The target is a barstar (barnase inhibitor) domain-containing protein from Streptosporangiales.

Target sequence: MTAARPLPQWLTVSTGPAPAVIDGRACRTRAAFFEEAARVLRFPDYFGRNWDAFADSLSDATRAGTLTLVVEHAEDLLSAEPPEQFATLLSILAEAAHTGLTITLYADPDHEAPLRQRATEALT

Starting nanobody, numbered sequentially like the target: QVKLQESGGGLVQPGESLTLSCAVSVRFFRFKDMGWYRQAPGKQREMVASINVIDITIYLDSVKGRFTVSRDNTKNTVKLQMNSLKPEDTAIYYCNARGYGGSGVEDYWGQGTQVTVSS

A model of the two together, with the target as the first chain:
């Protein structure tokens, strides 16, 4: 057997699923977030659009393998909801991180500090 | 309906240990934090220990190093390990959870369990 030659560091071949990408601008409300999450994460048609169902579906997804979630324009994520909705989302994501979720929130530079503060307040 | 139920209280000698347990009827992501309060006769209820969703803990100064709060998401329980108990730890201990309700932050309380450390 001949070992494969290493690829250049700028090129990666991966067998894992592509990162799931959510546009925060499409997720300003809880209802819109559930629609986008179900579409992007391919939740089954019977997905109940509530936090318990989201937690269960996310748990199922992370048991199938590692899951990478990216949120673009994350300053808008649940921006039309009371703060506890964002806190609930982060609590669910924190639990999923124990079973294979990684998550990256992207924001414009002007929104970095407010987003960091918002996440810190939601988690503490 | 959110229900909290304590167990594990009792009478012990100074220096002994007890473990309090709190069974919770809903999933922990509903709460910002959870913990334990106590109230001795003639005193105000005081926070003893709390733990949040990322396991940051806060303790009353007089119990630091002796008490440990923990949670088990799979069993829906919150525990308080109390070591090196002293007579001044004698109180009714209450499980508490703070969650977001329709009108803002809501506190949920258990019925309390008596801990007595003989003098």
């Amino acid at each position: 057997m001949t070992a494969a030659r290493p690829l250049p560091q700028w090129l990666t071949v991966s067998t894992g699923p592509a990162p799931a990408v959510i546009d925060g601008r499409a997720c300003r409300t809880r209802a819109a977030f559930f629609e986008e999450a179900a579409r992007v994460l391919r939740f089954p048609d019977y997905f109940g659009r509530n936090w318990d169902a989201f937690a269960d579906s996310l748990s199922d997804a992370t048991r199938a393998g590692t899951l990478t979630l990216v949120v673009e324009h994350a300053e808008d994520l649940l921006s039309a909801e009371p703060p506890e909705q964002f806190a609930t989302l982060l609590s669910i994501l924190a639990e999923a991180a124990h079973t294979g979720l990684t998550i990256t929130l992207y924001a414009d530079p002007d929104h970095e500090a407010p987003l960091r503060q918002r996440a810190t307040e939601a988690l503490t | 309906q959110v229900k909290l139920q304590e167990s594990g209280g009792g009478l012990v000698q100074p220096g002994e240990s007890l473990t309090l347990s709190c069974a919770v009827s809903v999933r922990f992501f509903r709460f910002k934090d959870m913990g334990w309060y106590r109230q001795a006769p003639g005193k105000q209820r005081e926070m003893v220990a709390s733990i949040n969703v990322i396991d940051i803990t806060i303790y009353l100064d007089s119990v630091k190093g002796r008490f440990t709060v923990s949670r088990d998401n799979t069993k829906n329980t919150v525990k308080l390990q109390m070591n090196s108990l002293k007579p001044e730890d004698t109180a009714i201990y209450y499980c508490n959870a703070r969650g977001y309700g329709g009108s803002g932050v809501e506190d949920y309380w258990g019925q309390g369990t008596q801990v007595t450390v003989s003098s």

Every verdict on binding here comes from assessing a predicted structure, so structures and outcomes alike are computed rather than measured.

In the binder's CDR1 loop, R27 and R30 form salt bridges with target D56 and D52, respectively. Does R27K+R30K help, hurt, or make no difference? It hurts predicted binding, and the starting design remains the parent sequence. The candidate has no reliable placement on the target. Lysine keeps the charge, so arginine's reach or broader hydrogen-bonding group may matter at one or both positions.

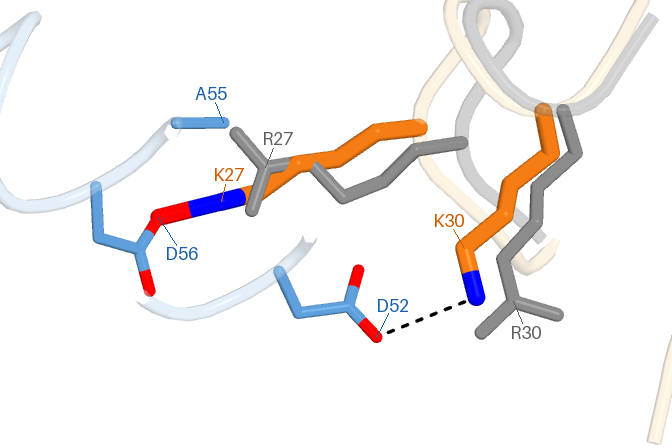
R27K+R30K near target D52, A55 and D56, with old side chains gray, new ones orange and target residues blue. In every panel, a dashed line is a polar contact in that particular model; a bond that most other predictions lack is treated as absent in the text.

Binder F29 lies against target W51, D52, A55, T88, S91 and I92, beside the R30 salt bridge. Is F29D+R30L a good idea or a bad one? A bad one: predicted binding drops, and no convincing complex emerges. Aspartate probably fits poorly in a partly hydrophobic site that already holds an acid, and leucine cannot form the bridge.

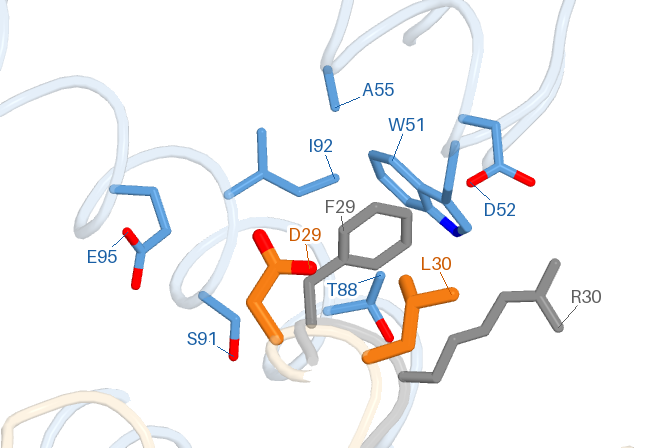
F29D+R30L overlaid on the parent's pose, near target W51, D52 and I92.

Binder R30 pairs with target D52, while Y100 in CDR3 rests on target E84 and A87. Does R30Y+Y100F compromise binding? No, it is a predicted improvement and becomes the parent sequence. Y30 both hydrogen-bonds to and presses against target D52, and F100 keeps the tyrosine's contacts. Binder F29 also reaches target E95, and the backbone of binder G102 hydrogen-bonds to target E84. A ring with a polar tip may suit position 30, though either substitution could drive the gain.

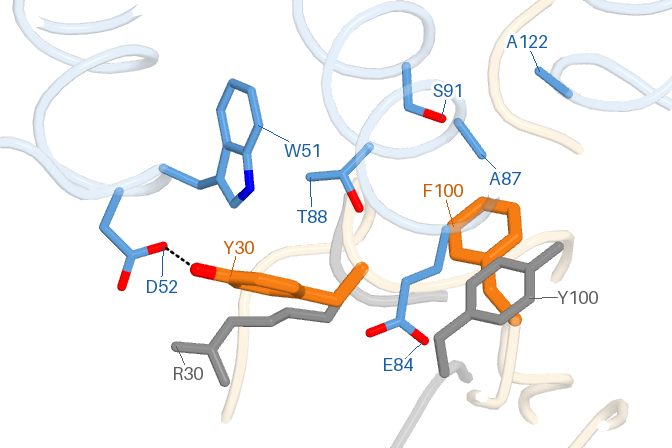
R30Y+Y100F near target W51, D52, E84 and A87.

Binder F29 sits in the patch around target W51 and I92, with Y30 bonded to target D52. If F29V+Y30N were made, would binding suffer? Yes, severely, in the prediction. The candidate finds no dependable position, plausibly because two small side chains cannot cover the surface that two rings do.

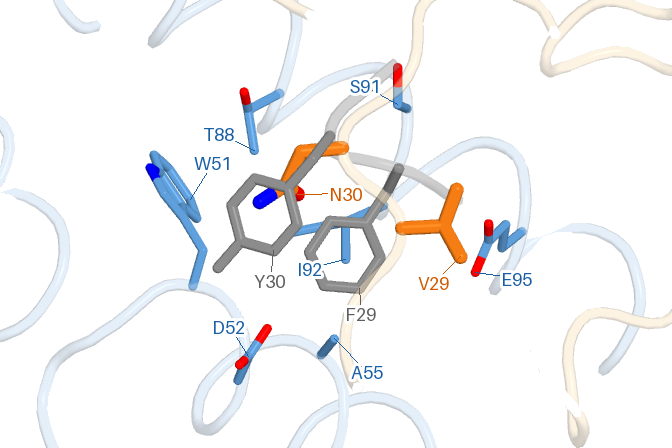
F29V+Y30N overlaid on the parent's pose, near target W51, D52 and I92.

In CDR2, binder V53 touches target S91 and L123, and binder D55 hydrogen-bonds to target H98. How does V53H+D55T change binding? It sharply erodes predicted binding, leaving the docking uncertain. Histidine may be too polar beside the target's leucine, and threonine may be unable to replace aspartate's bond.

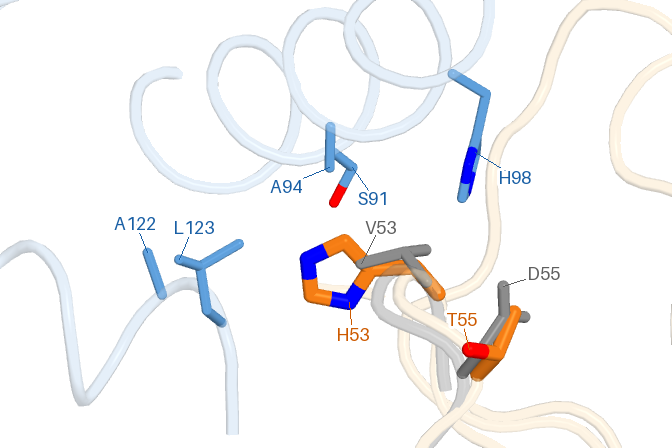
V53H+D55T overlaid on the parent's pose, near target S91, H98 and L123.

F29L+D55F replaces the binder's ring beside target W51 and its hydrogen-bond partner for target H98. Would you rate it helpful, harmful or neutral? Very harmful to predicted binding, with no trustworthy complex to inspect. Leucine is hydrophobic but lacks a flat face, and phenylalanine cannot make the hydrogen bond. Either loss could be responsible.

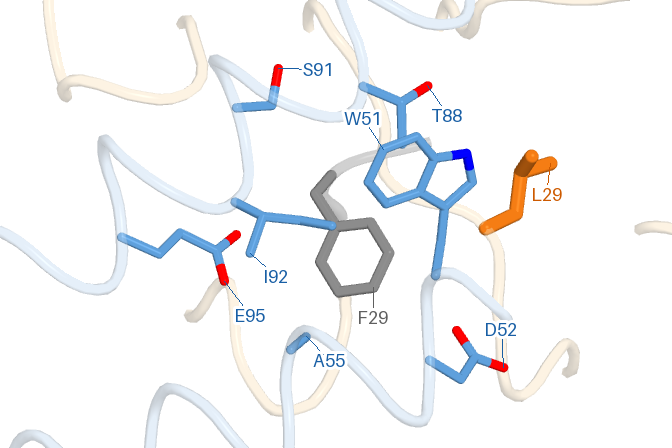
F29L overlaid on the parent's pose, near target W51, S91 and I92.

Binder N52 hydrogen-bonds to the backbone of target L123, while binder I54 only grazes target A94 and L123. Is N52D+I54K a good idea? No, predicted binding drops steeply, and the binder's placement is unresolved. Two new charges beside a largely nonpolar patch may be costly to take out of water.

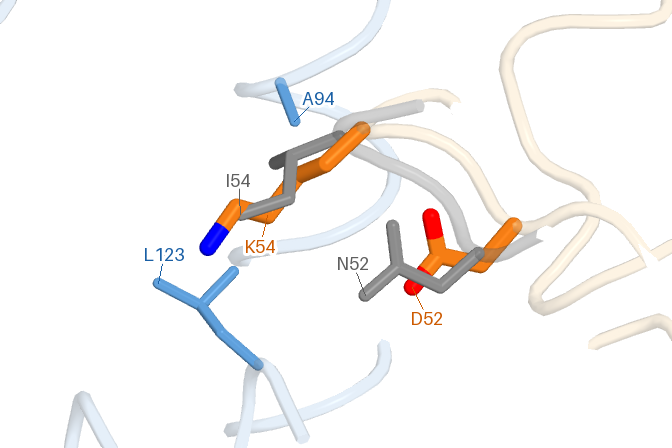
N52D+I54K near target A94 and L123.

In CDR3, binder R98 has no lasting contact with the target, and G101 just brushes target E84. Does R98M+G101A compromise binding? No, it roughly matches the parent sequence in the prediction, but is not carried forward. Neither new residue holds a target contact, and the backbone bond from binder G102 to target E84 disappears, suggesting that this bond is dispensable.

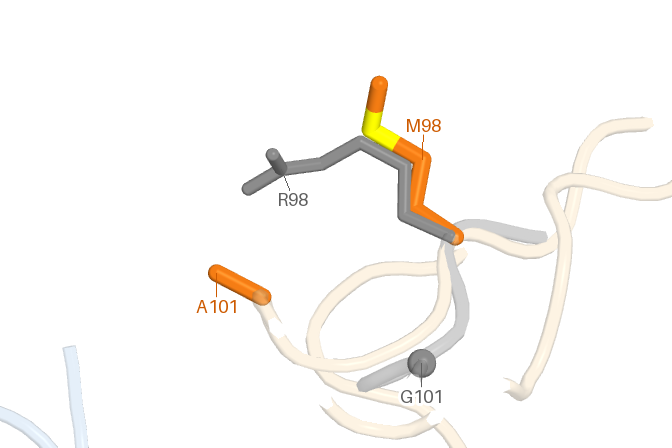
R98M+G101A, with the old binder overlaid on the new pose and no target residue close enough to draw.

Binder R27 pairs with target D56, and F29 nestles against target W51 and I92. Would binding suffer with R27W+F29Q? Yes, it is predicted to suffer greatly, and no clear binding arrangement appears. The likely costs are giving up a salt bridge and putting a polar amide against hydrophobic side chains.

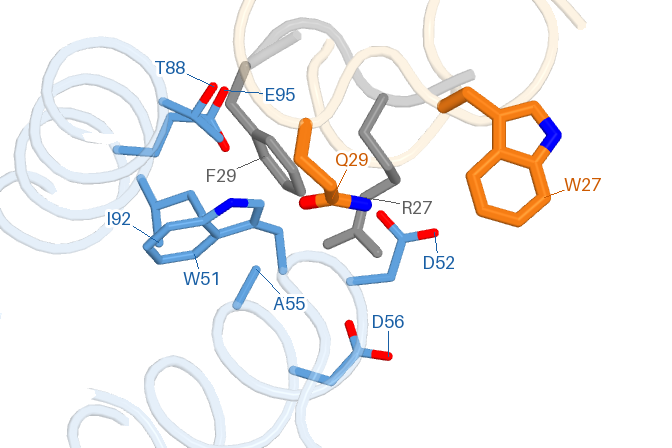
R27W+F29Q overlaid on the parent's pose, near target W51, D56 and I92.

Binder Y30 bonds to target D52, while G101 lies at the edge of target E84. What does Y30E+G101S do to binding? It erodes modelled binding badly, and the candidate cannot be placed with confidence. Glutamate probably repels the target's aspartate, and serine may also restrict a loop that glycine leaves flexible.

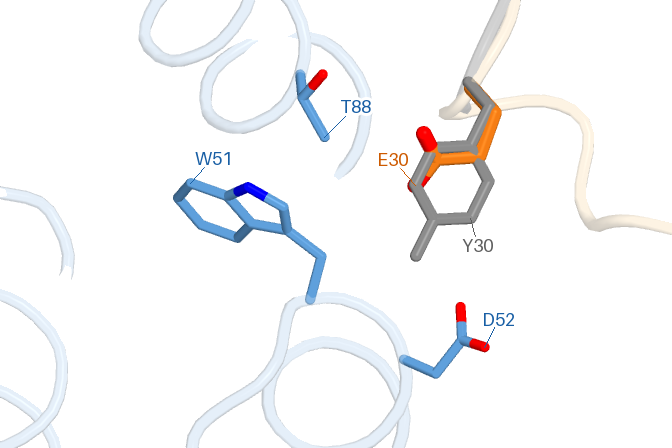
Y30E overlaid on the parent's pose, near target W51, D52 and T88.

Binder I54 makes only glancing contact with target A94 and L123, as G101 does with target E84. Does I54F+G101K help, hurt, or change nothing? It hurts predicted binding heavily, with no settled pose. Such faint original contacts do not explain the loss, though the bulkier replacements may lack room.

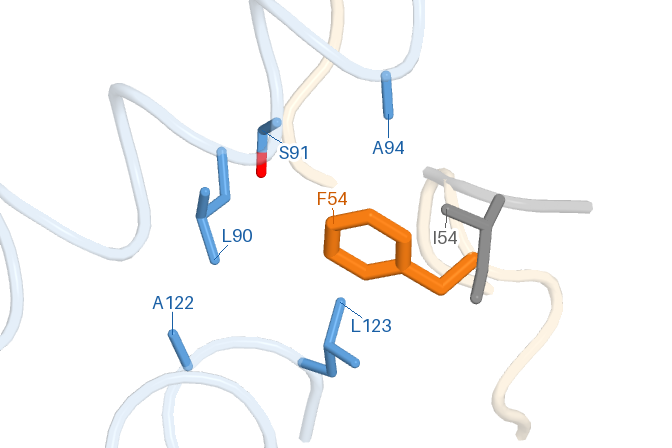
I54F near target L90, A94 and L123.

Neither binder M34 in CDR1 nor D107 in CDR3 touches the target consistently. Is M34V+D107H a good idea or a bad one? A good one: predicted affinity rises, and this becomes the parent sequence. The new residues make no steady contact either. Elsewhere, binder Y30 gains contact with target T88 and framework N73 settles against target E95, while binder G102 loses its bond to target E84. The effect may be indirect, through loop shape or less negative charge near an acidic target.

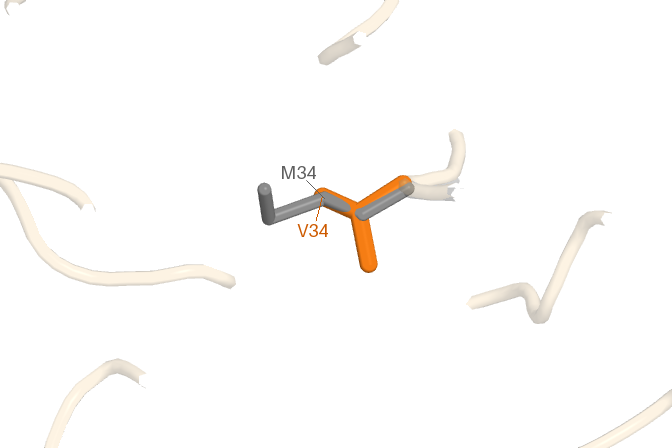
M34V, with no target residue close enough to draw.

Binder F28 has no stable target contact, and V53 leans on target S91 and L123. Does F28L+V53F compromise binding? No, predicted binding improves, and both substitutions join the parent sequence. L28 stays uninvolved, while F53 spreads across target L90, S91, A94, A122 and L123. Target S91 also gains a hydrogen bond with the backbone of binder F29 and contact with binder F100, although F29 lets go of target E95. Fuller coverage of a hydrophobic patch is a plausible reason, but V53F is not tested alone.

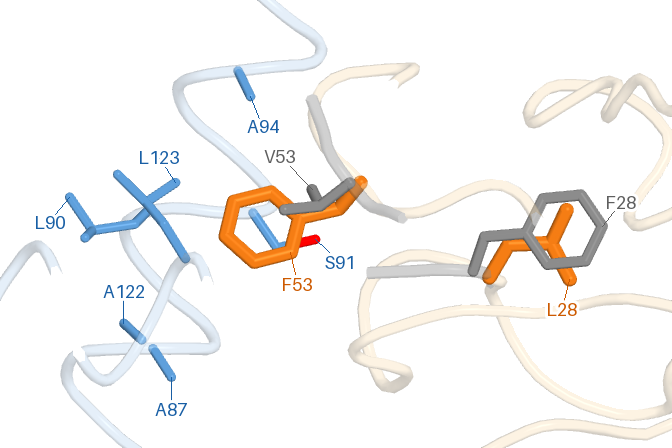
F28L+V53F near target L90, S91, A94, A122 and L123.

Binder Y30 now covers target W51, D52 and T88, and F100 covers target E84, A87, T88 and S91. If Y30N+F100L were made, would binding suffer? Yes, predicted binding falls a long way, and no credible complex forms. Asparagine can still hydrogen-bond and leucine is still hydrophobic, so the size and shape of one or both rings probably matter.

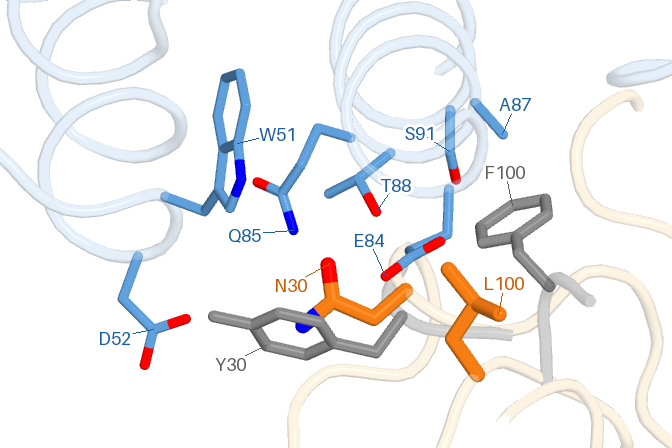
Y30N+F100L overlaid on the parent's pose, near target W51, D52, E84 and T88.

Binder R27 still bridges to target D56, and F29 occupies the patch around target W51, S91 and I92. How does R27T+F29M change binding? It strongly erodes predicted binding, leaving the binder's position in doubt. Threonine cannot form the salt bridge, and flexible methionine may be a poor stand-in for a rigid ring.

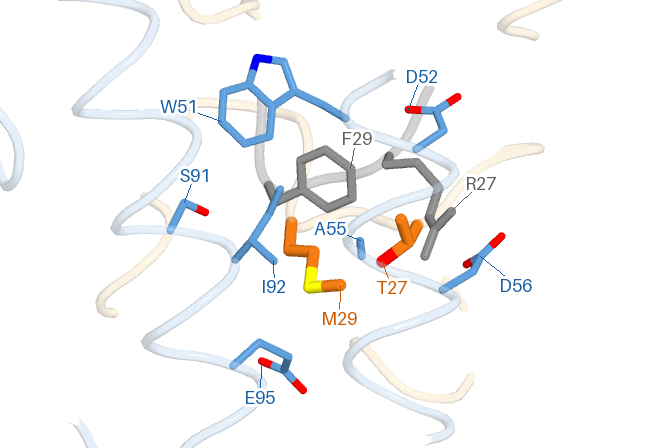
R27T+F29M near target W51, D56 and I92.

The best design overall carries F28L+R30Y+M34V+V53F+Y100F+D107H. It is predicted to bind far better than the start, with a confidently modelled interface.

Final sequence: QVKLQESGGGLVQPGESLTLSCAVSVRLFYFKDVGWYRQAPGKQREMVASINFIDITIYLDSVKGRFTVSRDNTKNTVKLQMNSLKPEDTAIYYCNARGFGGSGVEHYWGQGTQVTVSS

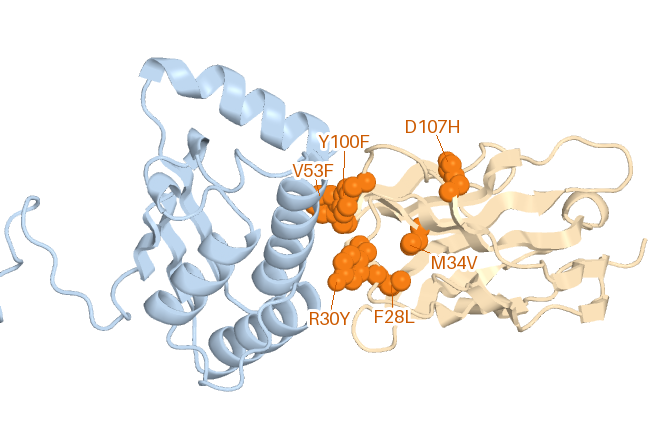
The whole final complex, with the target pale blue, the binder pale orange and side chains that differ from the start as orange spheres.

Against this target, the predictions favor aromatic side chains laid over its helices. Binder F29 covers the patch around target W51 and I92, Y30 adds a ring and a hydrogen bond at target D52, F53 covers target L90, A94 and L123, and F100 rests by target A87 and T88. Polar contacts surround these rings: binder R27 pairs with target D56, binder D55 bonds to target H98, and binder K32 bonds to the backbone of target E121 and T124.

The predictions disfavor nonaromatic replacements for binder F29, small or acidic residues at position 30, loss of R27 or D55, and charge or extra bulk at position 54. Every candidate changes two residues, so these preferences are inferred from pairs of substitutions.